Engineer: The target is primosomal replication protein N from Betaproteobacteria: MPAPIHIAPDDNRLTLAATLAQRADLRYTPVGIAALECTLLHRSLQHEAGGERKVECELFAMAFGDVARSLNALTVGSAIRCEGFLARRYRTGNAVALHITRFTNEEN

The starting nanobody, numbered sequentially along its chain, is: QVQLQESGGGSVQAGGSLRLSCVASGSIFSILEMDWYRQAPGKQRELVAGINPLGETDYGDFVKGRFTISRDNAKNTVYLQMDSLKPEDTAVYYCAAIILERGGDEPEYWGHGTQVTVSS

Predicted structure:
Amino acid sequence: MPAPIHIAPDDNRLTLAATLAQRADLRYTPVGIAALECTLLHRSLQHEAGGERKVECELFAMAFGDVARSLNALTVGSAIRCEGFLARRYRTGNAVALHITRFTNEEN
Amino acid sequence: QVQLQESGGGSVQAGGSLRLSCVASGSIFSILEMDWYRQAPGKQRELVAGINPLGETDYGDFVKGRFTISRDNAKNTVYLQMDSLKPEDTAVYYCAAIILERGGDEPEYWGHGTQVTVSS
């Protein structure tokens, strides 16, 4: 028999250094929770398969509650370090987004 | 604040076709996930089809390839092409929209519905 898949309680955790590239307007859910969608731009040099490569990618992100309010106050173009988890972007389909649970503003 | 308006409902004989349209107000249509739901008298509302801003789609099991959802972002419109209609498809069809996904959340915005009646 194949071994069962073990799932750690918090193994869906991601940290990312990024630029806040775009931000939608702050909105509220029907029950009054603040919500915000944004796009993060990531650039880095990574070691992969025995060599260095430039990485540049965009990631959809969203936040709720106090984190959403804090992101709404941030200037577009700011450098941030995010923490969060990956989950669906939409109910339909397979797109994912980073659900940001905390971030810090980083100065260059 | 999104307002949704359905049109295209009506009466048709079994085996016939109808095309429903839903126009969304406002410039945020391109970020909306759009759904069609239906509700027959005495029954619970059920998902017919959904389409996200990337064009990915999902359908209720009862559709069995007979319906096609599509969107036209230039016209802020979502469509439901319904082919091979059956009397059990008789219901009020509702357009609905979601901006935010939080796993299992219900649609945030609803139209007032359009009646579809399929006679034998």
């Amino acid at each position: 028999m194949p071994a069962p898949i073990h799932i750690a309680p918090d193994d869906n955790r991601l940290t990312l250094a990024a630029t806040l590239a775009q931000r939608a307007d702050l909105r509220y859910t029907p029950v009054g929770i603040a919500a915000l969608e944004c796009t993060l731009l990531h650039r880095s040099l990574q070691h992969e398969a025995g060599g260095e490569r430039k990485v540049e990618c965009e990631l959809f992100a969203m936040a709720f509650g106090d984190v959403a309010r804090s992101l709404n106050a941030l200037t577009v173009g700011s450098a941030i370090r995010c923490e969060g988890f990956l989950a669906r972007r939409y109910r339909t389909g397979n797109a994912v987004a980073l659900h940001i649970t905390r971030f810090t503003n980083e100065e260059n | 604040q999104v307002q949704l308006q359905e049109s295209g409902g009506g009466s048709v004989q079994a085996g016939g076709s109808l095309r429903l349209s839903c126009v969304a107000s406002g410039s945020i249509f391109s970020i909306l996930e759009m759904d069609w739901y239906r509700q027959a008298p005495g029954k619970q509302r059920e998902l017919v089809a959904g389409i996200n801003p990337l064009g990915e789609t999902d359908y209720g099991d009862f559709v069995k390839g007979r319906f096609t959802i599509s969107r036209d972002n230039a016209k802020n419109t979502v469509y439901l092409q319904m082919d091979s209609l059956k009397p059990e498809d008789t219901a009020v069809y509702y357009c609905a929209a979601i901006i935010l996904e939080r796993g299992g959340d219900e649609p945030e915005y609803w139209g007032h519905g359009t009646q579809v009646t399929v006679s034998s």

Analyst: All structures and outcomes here are model predictions rather than measurements, and real binding may differ.

Engineer: What happens to the nanobody with proline in place of Glu56 and valine in place of Glu101?

Analyst: Computed binding is about unchanged, so the starting design stays the reference. In CDR2, Pro56 rests against target Gly93 as the glutamate did. In CDR3, Val101 gives up the salt bridge to target Arg88 and the packing on Tyr90 and Arg91. New contacts may compensate, including binder Leu47 and Asp58 meeting target Arg91.

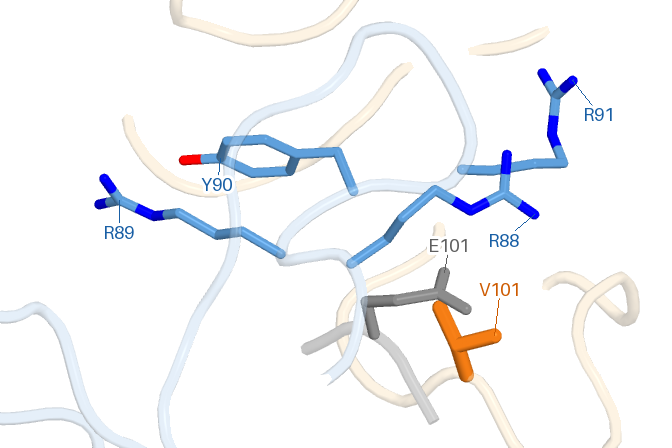
Valine in place of Glu101 near target Arg88, Tyr90 and Arg91, with the old side chain gray, the new one orange and the target blue. Here and below, any dashes link polar atoms that lie close in one sampled model; the description keeps to bonds found in a majority of the models.

Engineer: And glycine in place of Asn52, alanine in place of Asp58 and lysine in place of Glu108?

Analyst: That is a poorer predicted binder, with no reliable pose. Asn52 in the reference packs on target Tyr90 and hydrogen-bonds to the Thr92 backbone, which glycine has no side chain to reproduce. Binder Asp58 only grazes Thr92, and Glu108 lies against target Pro30. Any of these changes could contribute.

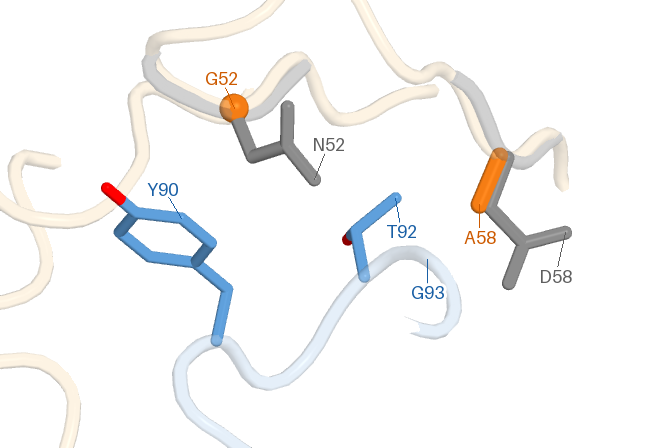
Glycine in place of Asn52 and alanine in place of Asp58, overlaid on the reference pose near target Tyr90, Thr92 and Gly93.

Engineer: How about threonine in place of Gly50, tyrosine in place of Glu56 and aspartate in place of Ile99?

Analyst: Computed binding goes down sharply, and the model cannot place the nanobody with confidence. Larger residues at binder positions 50 and 56 might crowd target Thr92 and Gly93. Aspartate also removes the hydrophobic side chain that CDR3 lays against target Arg27.

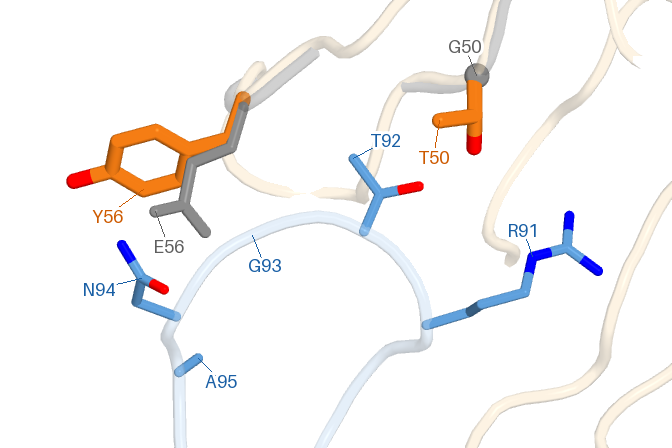
Tyrosine in place of Glu56 and threonine in place of Gly50, overlaid on the reference pose beside target Thr92, Gly93 and Asn94.

Engineer: What about arginine in place of Asp35, serine in place of Pro53 and serine in place of Glu56?

Analyst: This mutant comes out far behind in the prediction, without a dependable pose. Binder Asp35 forms a salt bridge with target Arg91, so arginine plausibly turns attraction into repulsion. The serines may matter too, as they replace residues touching target Tyr90 and Gly93.

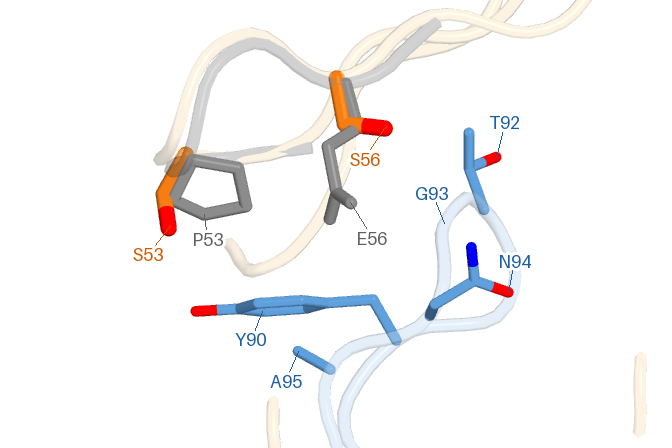
Serines in place of Glu56 and Pro53, overlaid on the reference pose near target Tyr90 and Gly93.

Engineer: Suppose we have threonine in place of Gly50, methionine in place of Asn52 and glutamate in place of Ile98?

Analyst: The set is expected to hurt badly, and no clear pose emerges. Methionine cannot repeat Asn52's hydrogen bond to the target Thr92 backbone, and glutamate replaces a hydrophobic contact with target Arg91. Thr50 has now appeared in two poor mutants, but never alone.

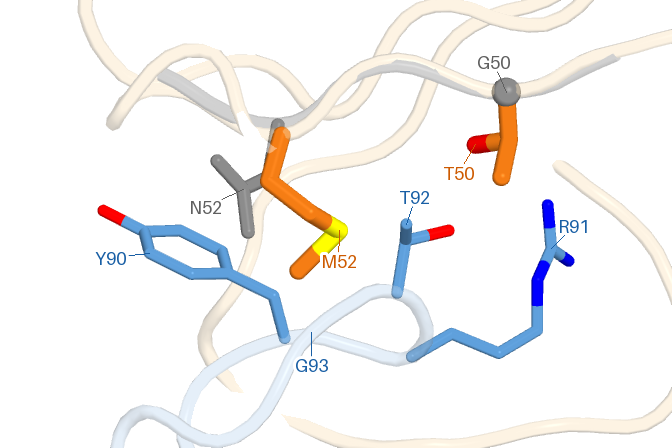
Methionine in place of Asn52 and threonine in place of Gly50, overlaid on the reference pose by target Tyr90, Arg91 and Thr92.

Engineer: And asparagine in place of Asp58 with lysine in place of Glu101?

Analyst: The pair is computed to be unfavorable, and the pose is uncertain. Losing Glu101's salt bridge was tolerated in the valine mutant, but lysine brings positive charge toward target Arg88 and Arg91, which may repel it. Asparagine removes another negative charge, near target Thr92.

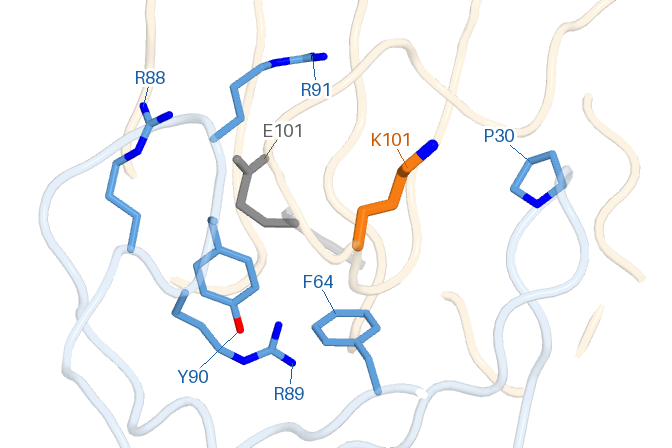
Lysine in place of Glu101, overlaid on the reference pose near target Arg88, Arg89, Tyr90 and Arg91.

Engineer: What of aspartate in place of Glu56 and tyrosine in place of Ile98?

Analyst: The prediction is about level, and the reference stays. Asp56 still touches target Gly93, and Tyr98 still packs on target Arg91. An aromatic ring can lie along an arginine side chain, so it may serve much as isoleucine does.

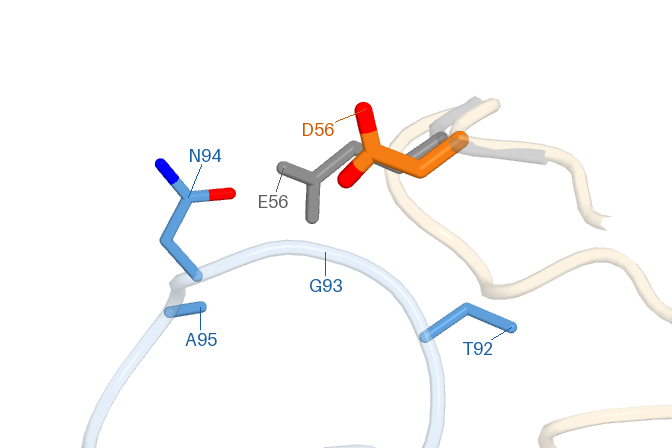
Aspartate in place of Glu56 beside target Thr92, Gly93 and Asn94.

Engineer: How does methionine in place of Glu33 fare, with tryptophan in place of Pro107?

Analyst: It comes out behind in the prediction, with no trustworthy pose. Glu33 in CDR1 forms a salt bridge with target Arg91 and hydrogen-bonds to Thr92 and the backbone of both. Methionine lacks the polar tip for that. Tryptophan also adds bulk where proline only brushes Arg91, so the cause is not isolated.

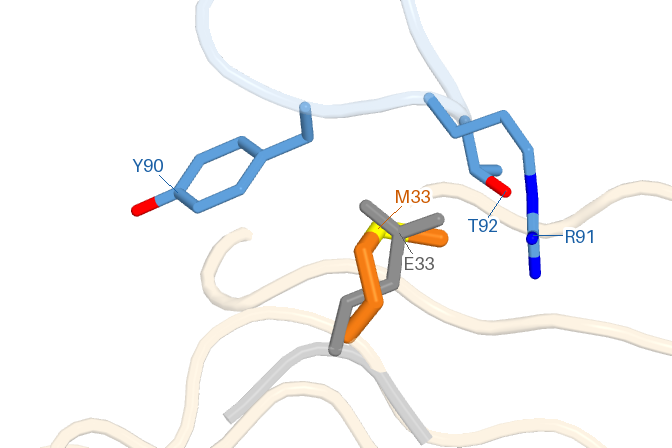
Methionine in place of Glu33, overlaid on the reference pose by target Tyr90, Arg91 and Thr92.

Engineer: And valine in place of Pro53 with aspartate in place of Leu54?

Analyst: Computed binding goes down, and the placement is unreliable. Both original CDR2 residues pack on target Tyr90. A charged aspartate probably suits that ring less than leucine does, and losing proline may loosen the loop.

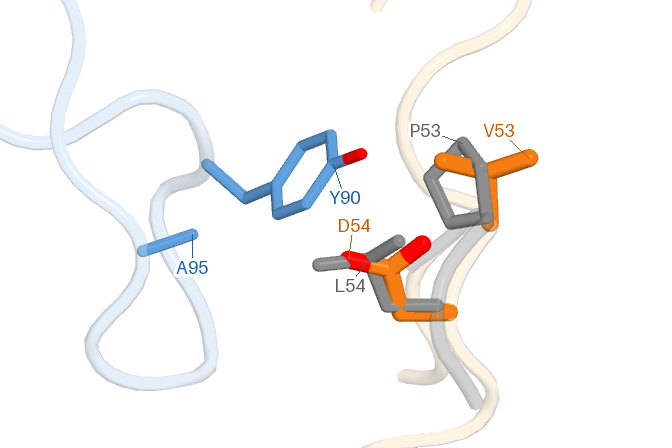
Aspartate in place of Leu54 and valine in place of Pro53 near target Tyr90 and Ala95.

Engineer: What about glutamine in place of Glu33 and methionine in place of Leu100?

Analyst: This is a better predicted binder and becomes the reference. Gln33 loses the salt bridge but still packs on target Arg91 and hydrogen-bonds to Thr92 and its backbone, suggesting that the charge is dispensable. Leu100 sat on target Thr29, Ala35 and Phe64, whereas the longer, flexible methionine reaches Glu37 and Met62. Binder Leu47 gains contact with Arg91, while Glu101 loses its bridge to Arg88. Neither mutation can take sole credit.

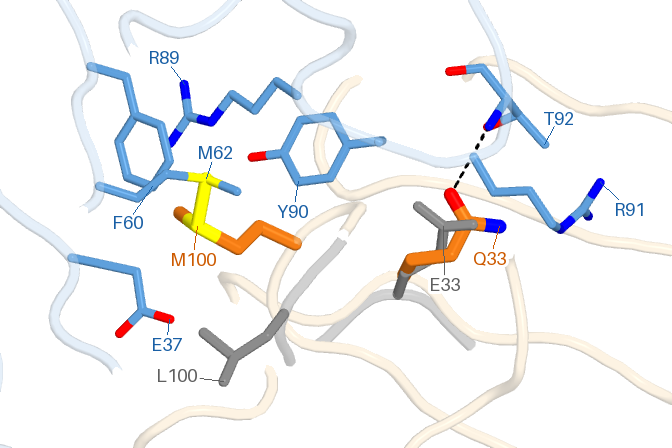
Methionine in place of Leu100 and glutamine in place of Glu33, with target Glu37, Met62, Arg91 and Thr92.

Engineer: From there, what do alanine in place of Ile31, glutamate in place of Gly104 and threonine in place of Pro107 do?

Analyst: They are expected to help greatly, and all carry forward into the new reference. Thr107 packs on target Thr29, where proline had no lasting contact. Ala31 only skims the target, and Glu104 has no steady partner. Elsewhere, binder Asp58 gains a hydrogen bond to target Thr92 as Asn52 and Glu56 each lose one there, and the Ile99 backbone bonds to target Arg27. The loops may settle differently, though the contacts do not fully explain so large a gain.

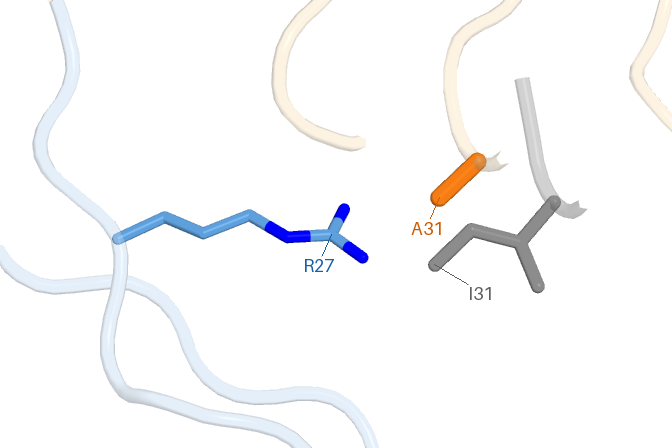
Alanine in place of Ile31 near target Arg27.

Engineer: And glutamine in place of Leu32 with valine in place of Ile99?

Analyst: The result is a much poorer predicted binder. Gln32 gains a hydrogen bond to target Arg27, which leucine hardly touched. Val99 keeps its backbone bond to Arg27 but no longer packs on it, and binder Met100 loses that contact too. Packing on this arginine may be worth more than an added hydrogen bond.

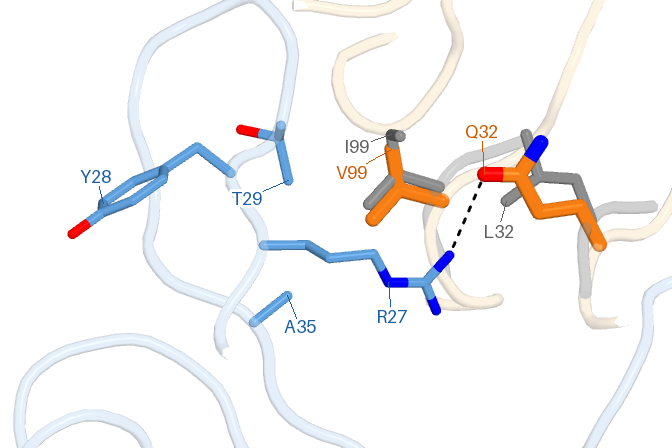
Valine in place of Ile99 and glutamine in place of Leu32 near target Arg27, Tyr28 and Thr29.

Engineer: What happens with tyrosine in place of Asp35, tyrosine in place of Met100 and methionine in place of Tyr109?

Analyst: Computed binding goes down steeply. Tyr35 packs on target Arg91 and hydrogen-bonds to Thr92, but its salt bridge is gone, as is binder Asp58's. In the reference, Met100 nestles among target Arg27, Ala35, Leu36, Glu37, Met62 and Phe64, while Tyr100 rests on Arg89 instead, perhaps too bulky for that patch. Met109 loses tyrosine's hydrogen bond to the target Tyr28 backbone and its packing on Thr29 and Pro30.

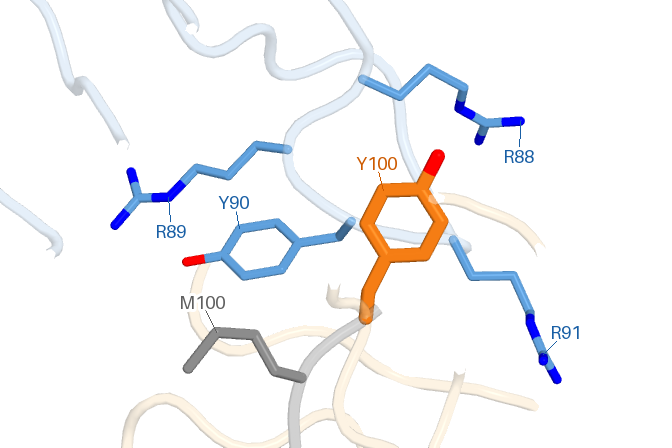
Tyrosine in place of Met100 near target Arg88, Arg89 and Tyr90, with the reference binder overlaid on the new pose.

Engineer: How about aspartate in place of Pro53 and phenylalanine in place of Thr57?

Analyst: These are computed to be strongly unfavorable. Asp53 still meets target Tyr90, and Phe57, like threonine, scarcely reaches Thr92. Binder Gln33 and Asn52 gain contacts, but Asp58 loses its hydrogen bond to Thr92, Ile98 its packing on Arg91, and Ile99 its backbone bond to Arg27. A reshaped CDR2 may be shifting the whole fit.

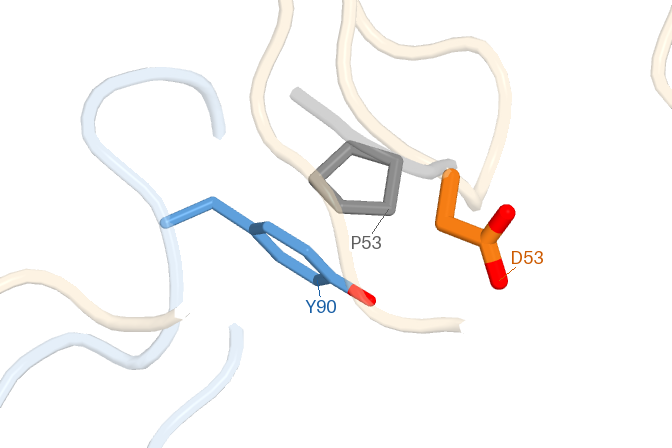
Aspartate in place of Pro53 against target Tyr90.

Engineer: And glutamate in place of Asp58 with phenylalanine in place of Arg102?

Analyst: That mutant falls far behind in the prediction. Glu58 keeps the salt bridge to target Arg91 and the hydrogen bond to Thr92, and Phe102 adds target Ile33 to the existing Phe64 contact. Yet binder Ile98, Ile99 and Glu101 lose contacts with target Arg91, Arg27 and Arg89 respectively, suggesting that CDR3 is displaced.

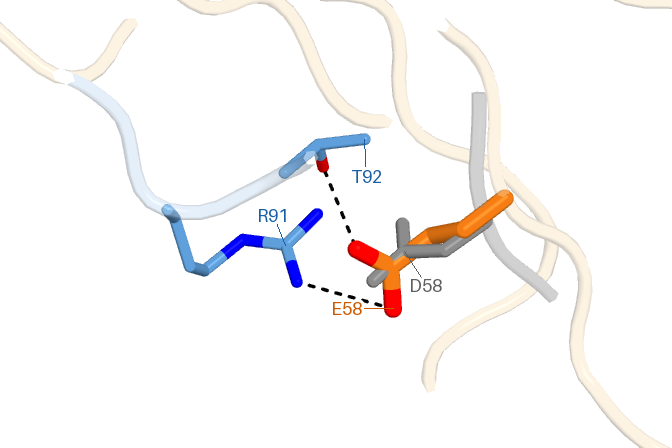
Glutamate in place of Asp58 beside target Arg91 and Thr92.

Engineer: What about glutamate in place of Asp58 with glutamate in place of Ile98?

Analyst: This is expected to hurt considerably. Glu58 again keeps aspartate's contacts, but Glu98 hardly reaches target Arg91, despite the opposite charge. Binder Ile99 loses its backbone bond to target Arg27, and Tyr109 lets go of target Tyr28 and Thr29. The longer side chain at 58 might nudge the nanobody in both Glu58 mutants, but it never appears alone.

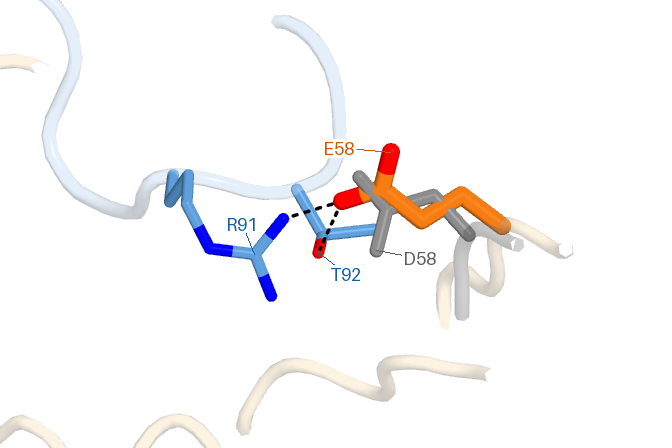
Glutamate in place of Asp58, with target Arg91 and Thr92.

Engineer: Which design is best overall?

Analyst: The one combining Ala31, Gln33, Met100, Glu104 and Thr107, a far better predicted binder than the start, with a confidently modelled interface: QVQLQESGGGSVQAGGSLRLSCVASGSIFSALQMDWYRQAPGKQRELVAGINPLGETDYGDFVKGRFTISRDNAKNTVYLQMDSLKPEDTAVYYCAAIIMERGEDETEYWGHGTQVTVSS

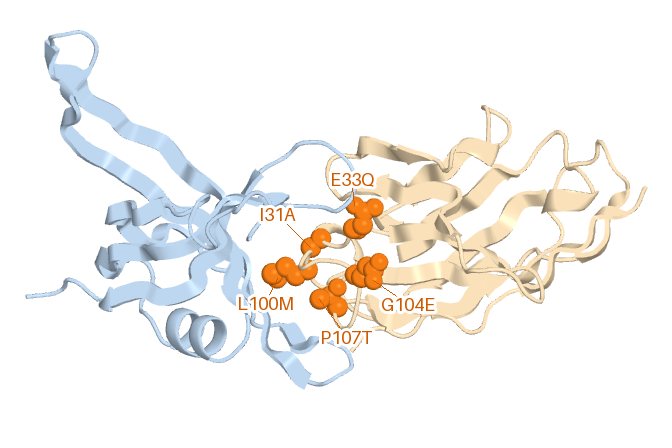
The whole final complex, with the target pale blue, the binder pale orange and side chains that differ from the start as orange spheres.

Engineer: So what does this target want from a binder?

Analyst: The predictions favor a close fit around the target's Tyr90, Arg91 and Thr92 loop. On the binder, that means aspartates at 35 and 58 to pair with Arg91, hydrogen-bonding side chains such as Gln33 and Asn52 for Thr92, Pro53 and Leu54 against Tyr90, and Leu47 with isoleucine or tyrosine at 98 along Arg91.

They also favor CDR3 covering the target's neighboring strands, with Ile99 on Arg27, flexible Met100 reaching Met62 and Phe64, and Thr107 and Tyr109 around Thr29. Position 56 accepts proline or aspartate in the starting design.

Since the mutations came in groups, the cautions are inferences: avoid positive charges facing target Arg88 and Arg91, acids in place of the binder's hydrophobic contacts, and new local contacts that cost CDR3 its hold on Arg27.